# Fitting a nanobody to a charged helical face of a GntR regulator

The site on this bacterial GntR family transcriptional regulator posed a problem of mixed chemistry. Its helices set acids and arginines among small nonpolar patches, so a binder had to cover the patches while accommodating the charges. All structures and binding effects here are a prediction model's presumably reasonable guesses, not measurements.

Target: MIRADIIAGRHPAGGHLREEQLAEAIGVSRTPVREALRRLAAEGLIKFVPNHGAFVNSWSADDLRKIFDLRALLESTAAGQAAPRMTPQAIDRLRELAAGMVELADHRAEGYLERISDLNRAFHDIIMKTADNERLSGSVVRTIEFPIVHRTFQRYRPADLRRSLNHHWELIDAFEARDAEWASAVMRAHVLAAKHVMLSRSPSAGEGDAAAAPRPPARRVKRPTGRL

Starting nanobody: QVQLVESGGGLVQPGGSLRLSCVDSRSLVSISLPNWYRQAPGKERELVAALGSRIEPIYADSVKGRFTISRDNAKNTVYLQMRDLKPEDTAVYYCNLLNIYTRKSAPWGQGTQVTVSS

Folding the sequences together gives this model.
Amino acid sequence: MIRADIIAGRHPAGGHLREEQLAEAIGVSRTPVREALRRLAAEGLIKFVPNHGAFVNSWSADDLRKIFDLRALLESTAAGQAAPRMTPQAIDRLRELAAGMVELADHRAEGYLERISDLNRAFHDIIMKTADNERLSGSVVRTIEFPIVHRTFQRYRPADLRRSLNHHWELIDAFEARDAEWASAVMRAHVLAAKHVMLSRSPSAGEGDAAAAPRPPARRVKRPTGRL
Amino acid sequence: QVQLVESGGGLVQPGGSLRLSCVDSRSLVSISLPNWYRQAPGKERELVAALGSRIEPIYADSVKGRFTISRDNAKNTVYLQMRDLKPEDTAVYYCNLLNIYTRKSAPWGQGTQVTVSS
Repeated sequence: MIRADIIAGRHPAGGHLREEQLAEAIGVSRTPVREALRRLAAEGLIKFVPNHGAFVNSWSADDLRKIFDLRALLESTAAGQAAPRMTPQAIDRLRELAAGMVELADHRAEGYLERISDLNRAFHDIIMKTADNERLSGSVVRTIEFPIVHRTFQRYRPADLRRSLNHHWELIDAFEARDAEWASAVMRAHVLAAKHVMLSRSPSAGEGDAAAAPRPPARRVKRPTGRL
Repeated sequence: QVQLVESGGGLVQPGGSLRLSCVDSRSLVSISLPNWYRQAPGKERELVAALGSRIEPIYADSVKGRFTISRDNAKNTVYLQMRDLKPEDTAVYYCNLLNIYTRKSAPWGQGTQVTVSS
């Protein structure tokens, strides 16, 4: 599963994805590999560089700063708009998701970060749906880069992860109180804390590998393909 | 005074089945996220399954499709149905309850030993 390997970090950010090598490793022909790579590119996990092939997406520090700043604005606004609209049923779903993420974090089964990322996405999706603001939701979807969210979790130290999970509980408290300003403040802090982790901590081990070296040619523009 | 009592373990051959039970004397199953963990010799305790009423069950990749978590709120009992057991499933199995309102887990019970050997 090429997607799972990228998410797990077995194909480093900026790394070159060679069809022949992938086909051999998986034990299939190059055609299904090529189709898988096209789907990954549509999802934003990889990009095709003309005359150079397929590469795992990477983001500069400046790109990350801009993405997180916009996420903080949009997601905090959405949390504030969701707070007065929360139903008891939606809050209980958020409680179960938050509890599930705690259980995964405390016991660290293989692949637990990918699972936490999935539950985190479901948690935030409930907030977006509850905000009932289609223009805002569309902007959030275009701004959130799932690989960046997953890589943020990979960079968390135990204390960072604990803080992140505690933000989910505090969001639930704010939603229970129907306090829009409180919900917005917590979401903003949550996103900005993630920004700090992502920007302040270079990959501490193996930084001389593909994550740093295989940048695409000088300019690239992320296209909004298949992200709708 | 154990609040969670696991049972149903034993010795089984590869490919066999077992059903584990966990009874909670404090009657907290209905307001918790019930879960099962296991700890093999020399390894850390790992999450096997977690069951919510409002979310899809969570399974470790190694047990997906073979294990099923369920509960009976009236009996304050959580179950783990294990099928197609493999030697690597050998471990002490523990249940736990994470109360979704207080956000606290129950103390660990003694667990139940599952041994899969030919």

Numbering is sequential along each chain and follows no antibody scheme.

## CDR3 at target W169 and R95

Honestly, the mutant with R to G at position 103 looked like a large step backward in predicted binding. Binder R103 had rested against target W169 and formed a salt bridge with target D173. Glycine could supply neither interaction, and the mutant could not be placed reliably on the target.

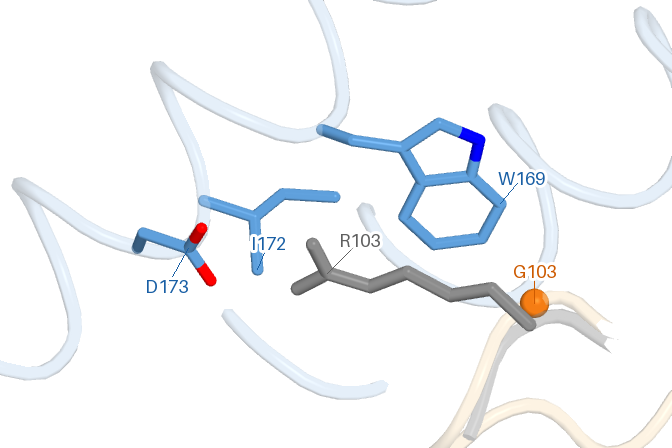
R to G at binder position 103, overlaid on the earlier pose, with the old side chain gray, the new residue orange and target W169, I172 and D173 blue. Throughout, dashed lines are the polar contacts of just the one model drawn; the text follows the consensus of the predictions, so the two can differ.

Bottom line on I to L at position 100: improved predicted binding, making this the running best. Isoleucine had touched target R95, while leucine reached target E96 too. Moving the branch outward probably improved the fit, even though binder R54 lost its salt bridge to target E96 and binder Y101 its hydrogen bond to target D92.

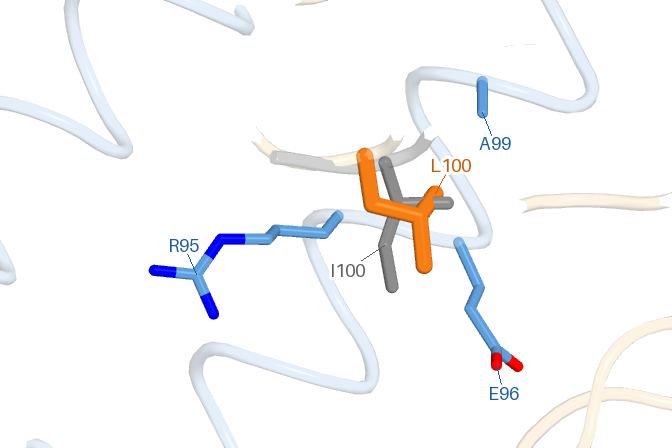
I to L at binder position 100, with target R95, E96 and A99.

## CDR2 along target D92 to G100

Against the running best, the variant with R to G at position 54 lost heavily on predicted affinity. Arginine had lain along target D92, R93 and E96, pairing its charge with D92. Glycine kept only the backbone hydrogen bond to target E96, and neighbouring binder I55 lost its own. Binder Y101 regained its bond to target D92, apparently to little avail.

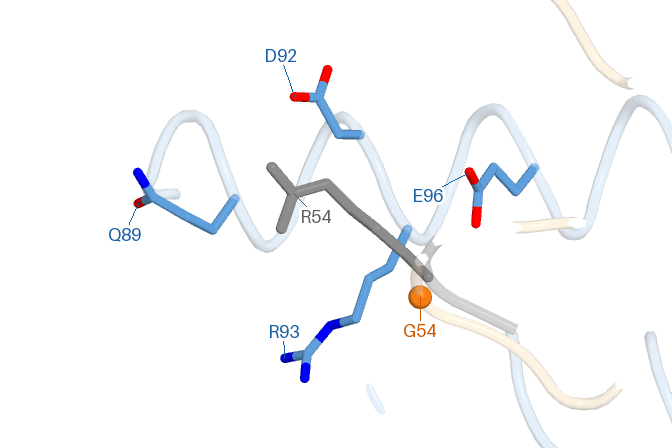
R to G at binder position 54, with target Q89, D92, R93 and E96.

The mutant with I to N at position 58 honestly looked like a major setback in modelled binding. Isoleucine had covered target G100, where the missing side chain leaves room for a nonpolar partner. Polar asparagine presumably suited that spot poorly, and no dependable binding arrangement emerged.

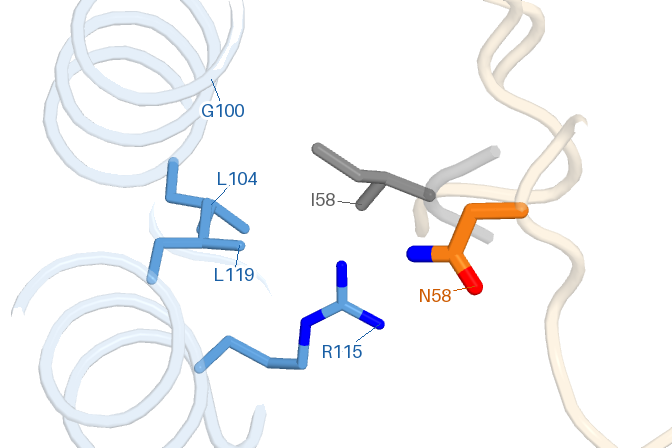
I to N at binder position 58, with target G100, L104, R115 and L119.

The bottom line on G to Q at position 52 was poorer predicted binding. Glycine had grazed target E96, and glutamine only brushed target E96, L97, G100 and L119. Meanwhile binder I55 lost its hold on target E96 and binder R54 its packing against target D92, suggesting that the added bulk disturbed the loop.

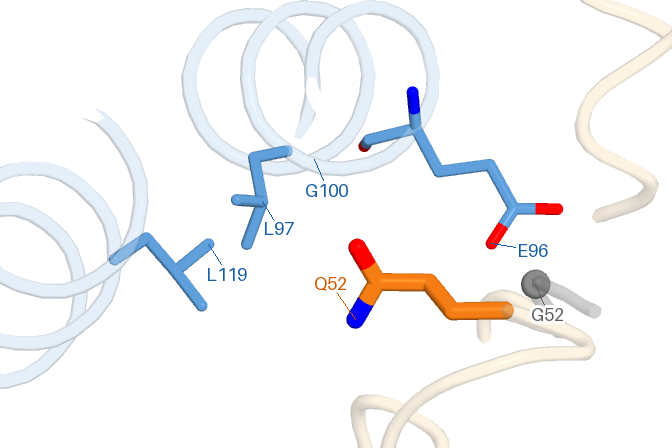
G to Q at binder position 52, the old binder overlaid on the new pose, with target E96, L97, G100 and L119.

Against the running best, S to E at position 53 won on predicted affinity and was carried forward. Glutamate kept the backbone hydrogen bond to target E96 but gave up serine's side-chain bond and brought like charges together. A new backbone hydrogen bond between binder R54 and target R93 may have helped, but glutamate's own contacts did not explain the gain.

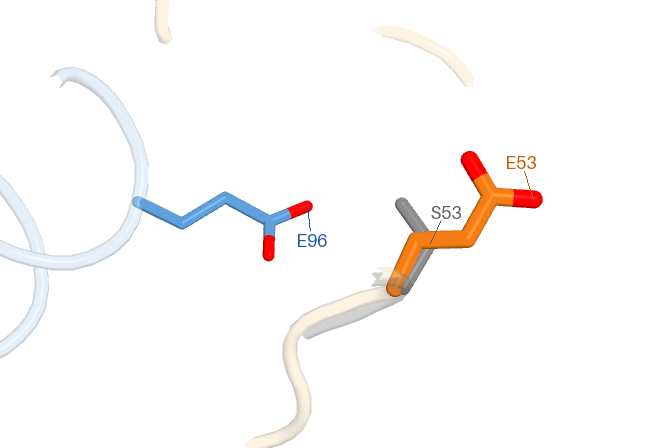
S to E at binder position 53, with target E96.

## CDR1 and CDR2 around target E96 and E103

Honestly, the mutant with L to F at position 33 looked like an improvement in computed binding, and it became the running best. Leucine had contacted target A99, whereas phenylalanine spread across target E96, A99, G100 and E103. The broad ring probably suited the shallow surface left by alanine and glycine. Binder L98 lost contact with target E103.

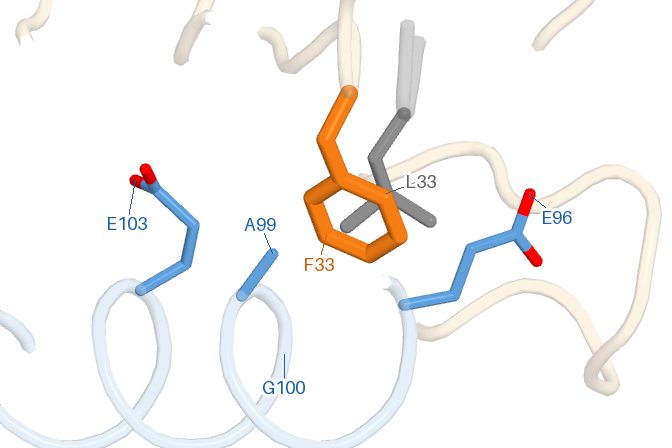
L to F at binder position 33, with target E96, A99, G100 and E103.

Bottom line on E to D at position 53: predicted binding was essentially unaffected, and glutamate stayed. Aspartate preserved the backbone hydrogen bond to target E96 while placing its charge near that acid. Either length of acidic side chain seemed acceptable.

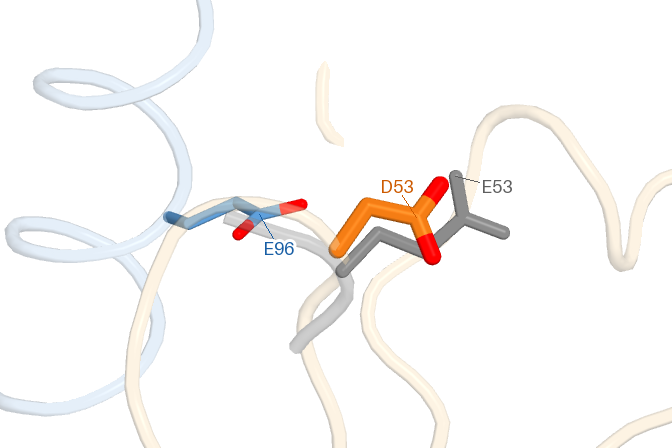
E to D at binder position 53, with target E96.

Set against the running best, N to K at position 35 lost on modelled affinity. Lysine replaced asparagine's hydrogen bond to target E103 with a salt bridge, but the binder shifted. Despite new contacts with target R115 and L119, binder Y37 and L47 let go of target E103, and binder R54 approached the like charge of target R93. Accommodating the longer side chain apparently cost more than it returned.

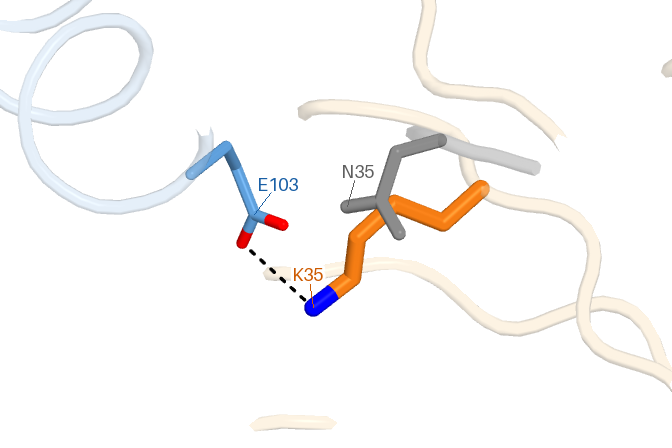
N to K at binder position 35, with target E103.

## CDR3 along target R95 to E103

The mutant with S to N at position 105 honestly looked like a wash for predicted binding and was not kept. Serine had skimmed target E103, and asparagine hydrogen-bonded to it. The new bond may merely have repaid the cost of displacing water.

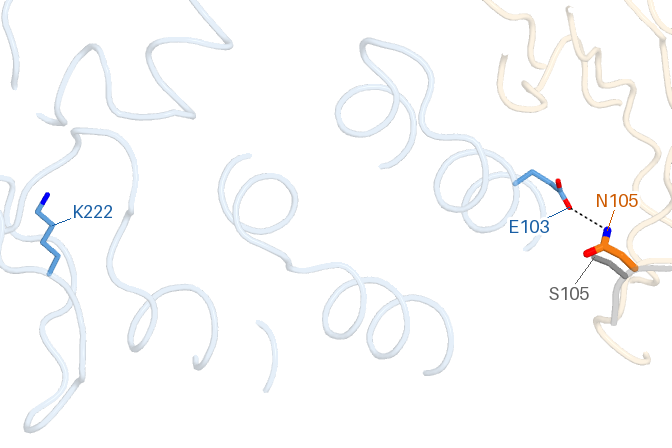
S to N at binder position 105, with target E103 and K222.

Bottom line on L to I at position 100: poorer computed binding. This reversal retained contact with target R95 but dropped target E96, and binder L98 came away from target V102. Binder Y101 recovered its hydrogen bond to target D92, again suggesting that leucine's fit mattered more than that bond.

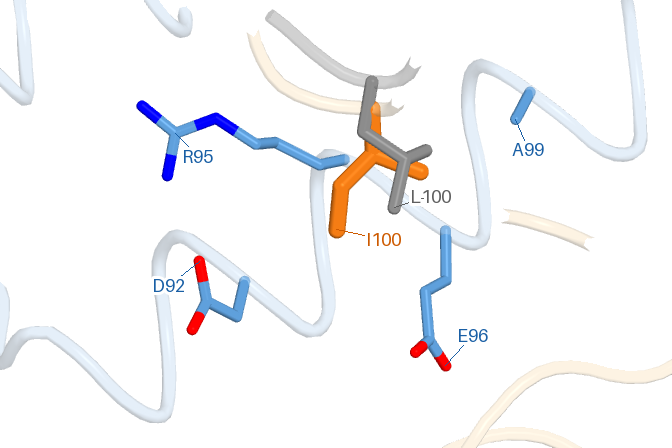
L to I at binder position 100, with target D92, R95, E96 and A99.

Against the running best, the variant with L to H at position 98 lost on predicted affinity. Histidine kept leucine's contacts with target A99 and V102, and both it and binder S105 gained hydrogen bonds to target E103. However, binder F33 and L47 lost contact with that acid, and L47 also left target H107. The polar bonds seemed a poor exchange for that packing.

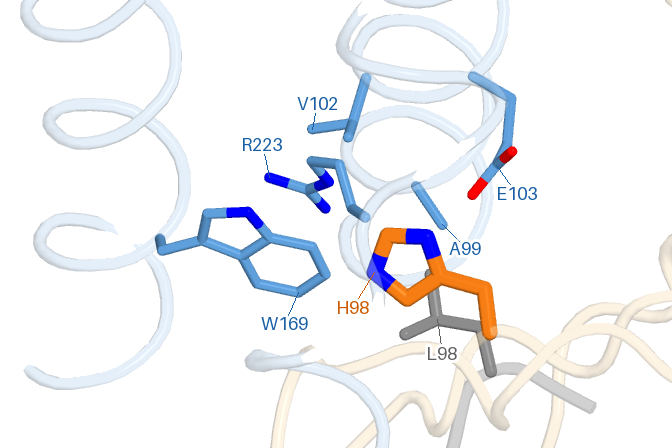
L to H at binder position 98, with target A99, V102, E103, W169 and R223.

## CDR2 and CDR3 beside the central target helix

Honestly, G to P at position 52 looked like a big step backward in predicted binding. Proline met target E96 more fully than glycine had, but binder R54 lost its backbone hydrogen bond to target R93, and binder L98 its contact with target V102. Together with the glutamine result, this suggested a need for glycine's small size or backbone freedom.

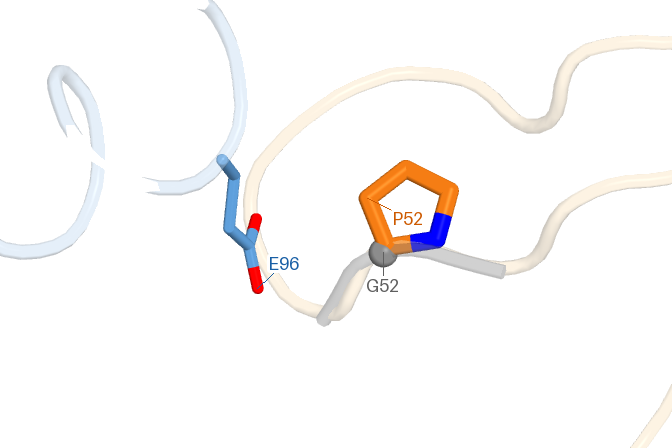
G to P at binder position 52, with target E96.

For Y to Q at position 101, the bottom line was weaker modelled binding. Tyrosine had leaned against target R95, which glutamine scarcely reached, and binder L98 lost contact with target V102. An aromatic ring probably offered the arginine a better surface than a flexible amide did.

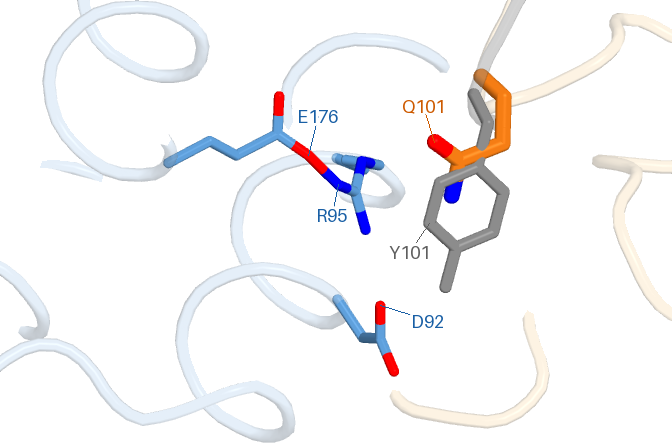
Y to Q at binder position 101, with target D92, R95 and E176.

Against the running best, N to E at position 96 lost badly on predicted affinity. Binder N96 had made no consistent target contact, yet the mutant had no trustworthy placement. Lost contacts could not explain this, though repulsion from target E103 or a disturbed CDR3 base might.

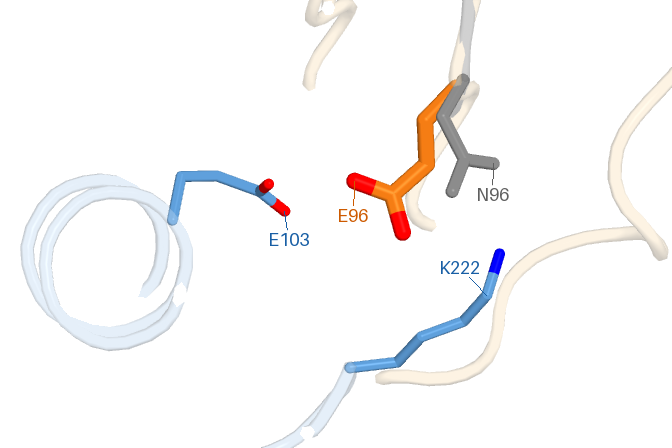
N to E at binder position 96, overlaid on the earlier pose, with target E103 and K222.

The mutant with E to S at position 53 honestly looked like a step backward in expected binding. Serine restored its side-chain hydrogen bond to target E96, and binder L98 regained target E103. The contacts again failed to explain the preference for an acid here.

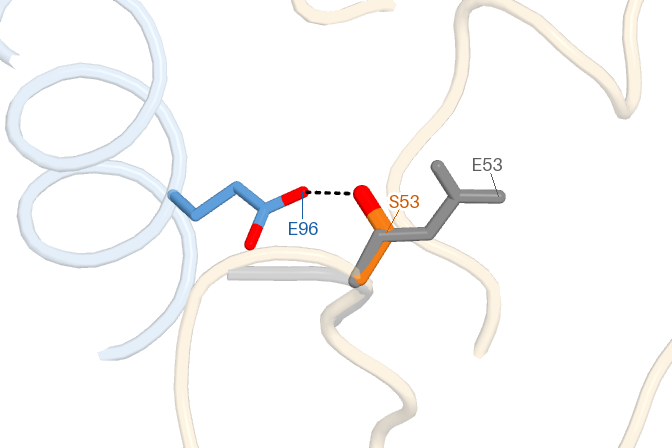
E to S at binder position 53, with target E96.

## The whole interface

The overall best carried L to F at position 33, S to E at position 53 and I to L at position 100. Its predicted binding was far better than the starting design's, and its interface was modelled with confidence.

Final nanobody: QVQLVESGGGLVQPGGSLRLSCVDSRSLVSISFPNWYRQAPGKERELVAALGERIEPIYADSVKGRFTISRDNAKNTVYLQMRDLKPEDTAVYYCNLLNLYTRKSAPWGQGTQVTVSS

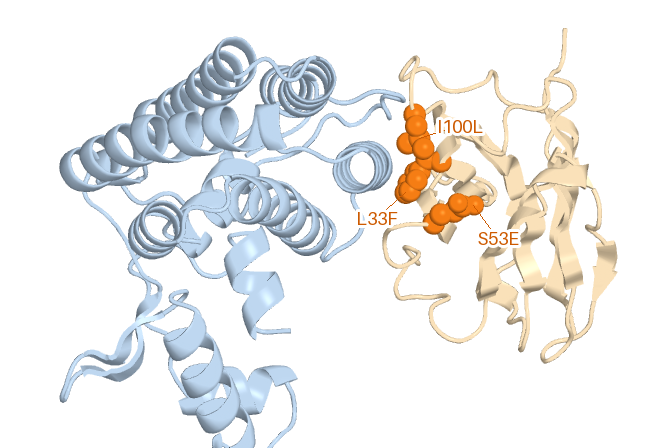
The final complex, with the target pale blue, the binder pale orange and side chains that differ from the start as orange spheres.

The predictions favored nonpolar cover along the target helix from R95 to E103: aromatic rings at binder positions 33 and 101, leucines at 98 and 100, and isoleucine at 58. They also favored arginines at binder positions 54 and 103, paired with target D92 and D173 respectively. In support, the binder fared best with glycine at 52, an acid at 53 and neutral asparagines at 35 and 96.

They disfavored removing either arginine, replacing glycine at binder position 52, putting lysine at 35 or glutamate at 96, and making the nonpolar cover more polar. An added hydrogen bond or salt bridge to target E103 never improved predicted binding, and mutants that gave up neighbouring packing for one fared worse.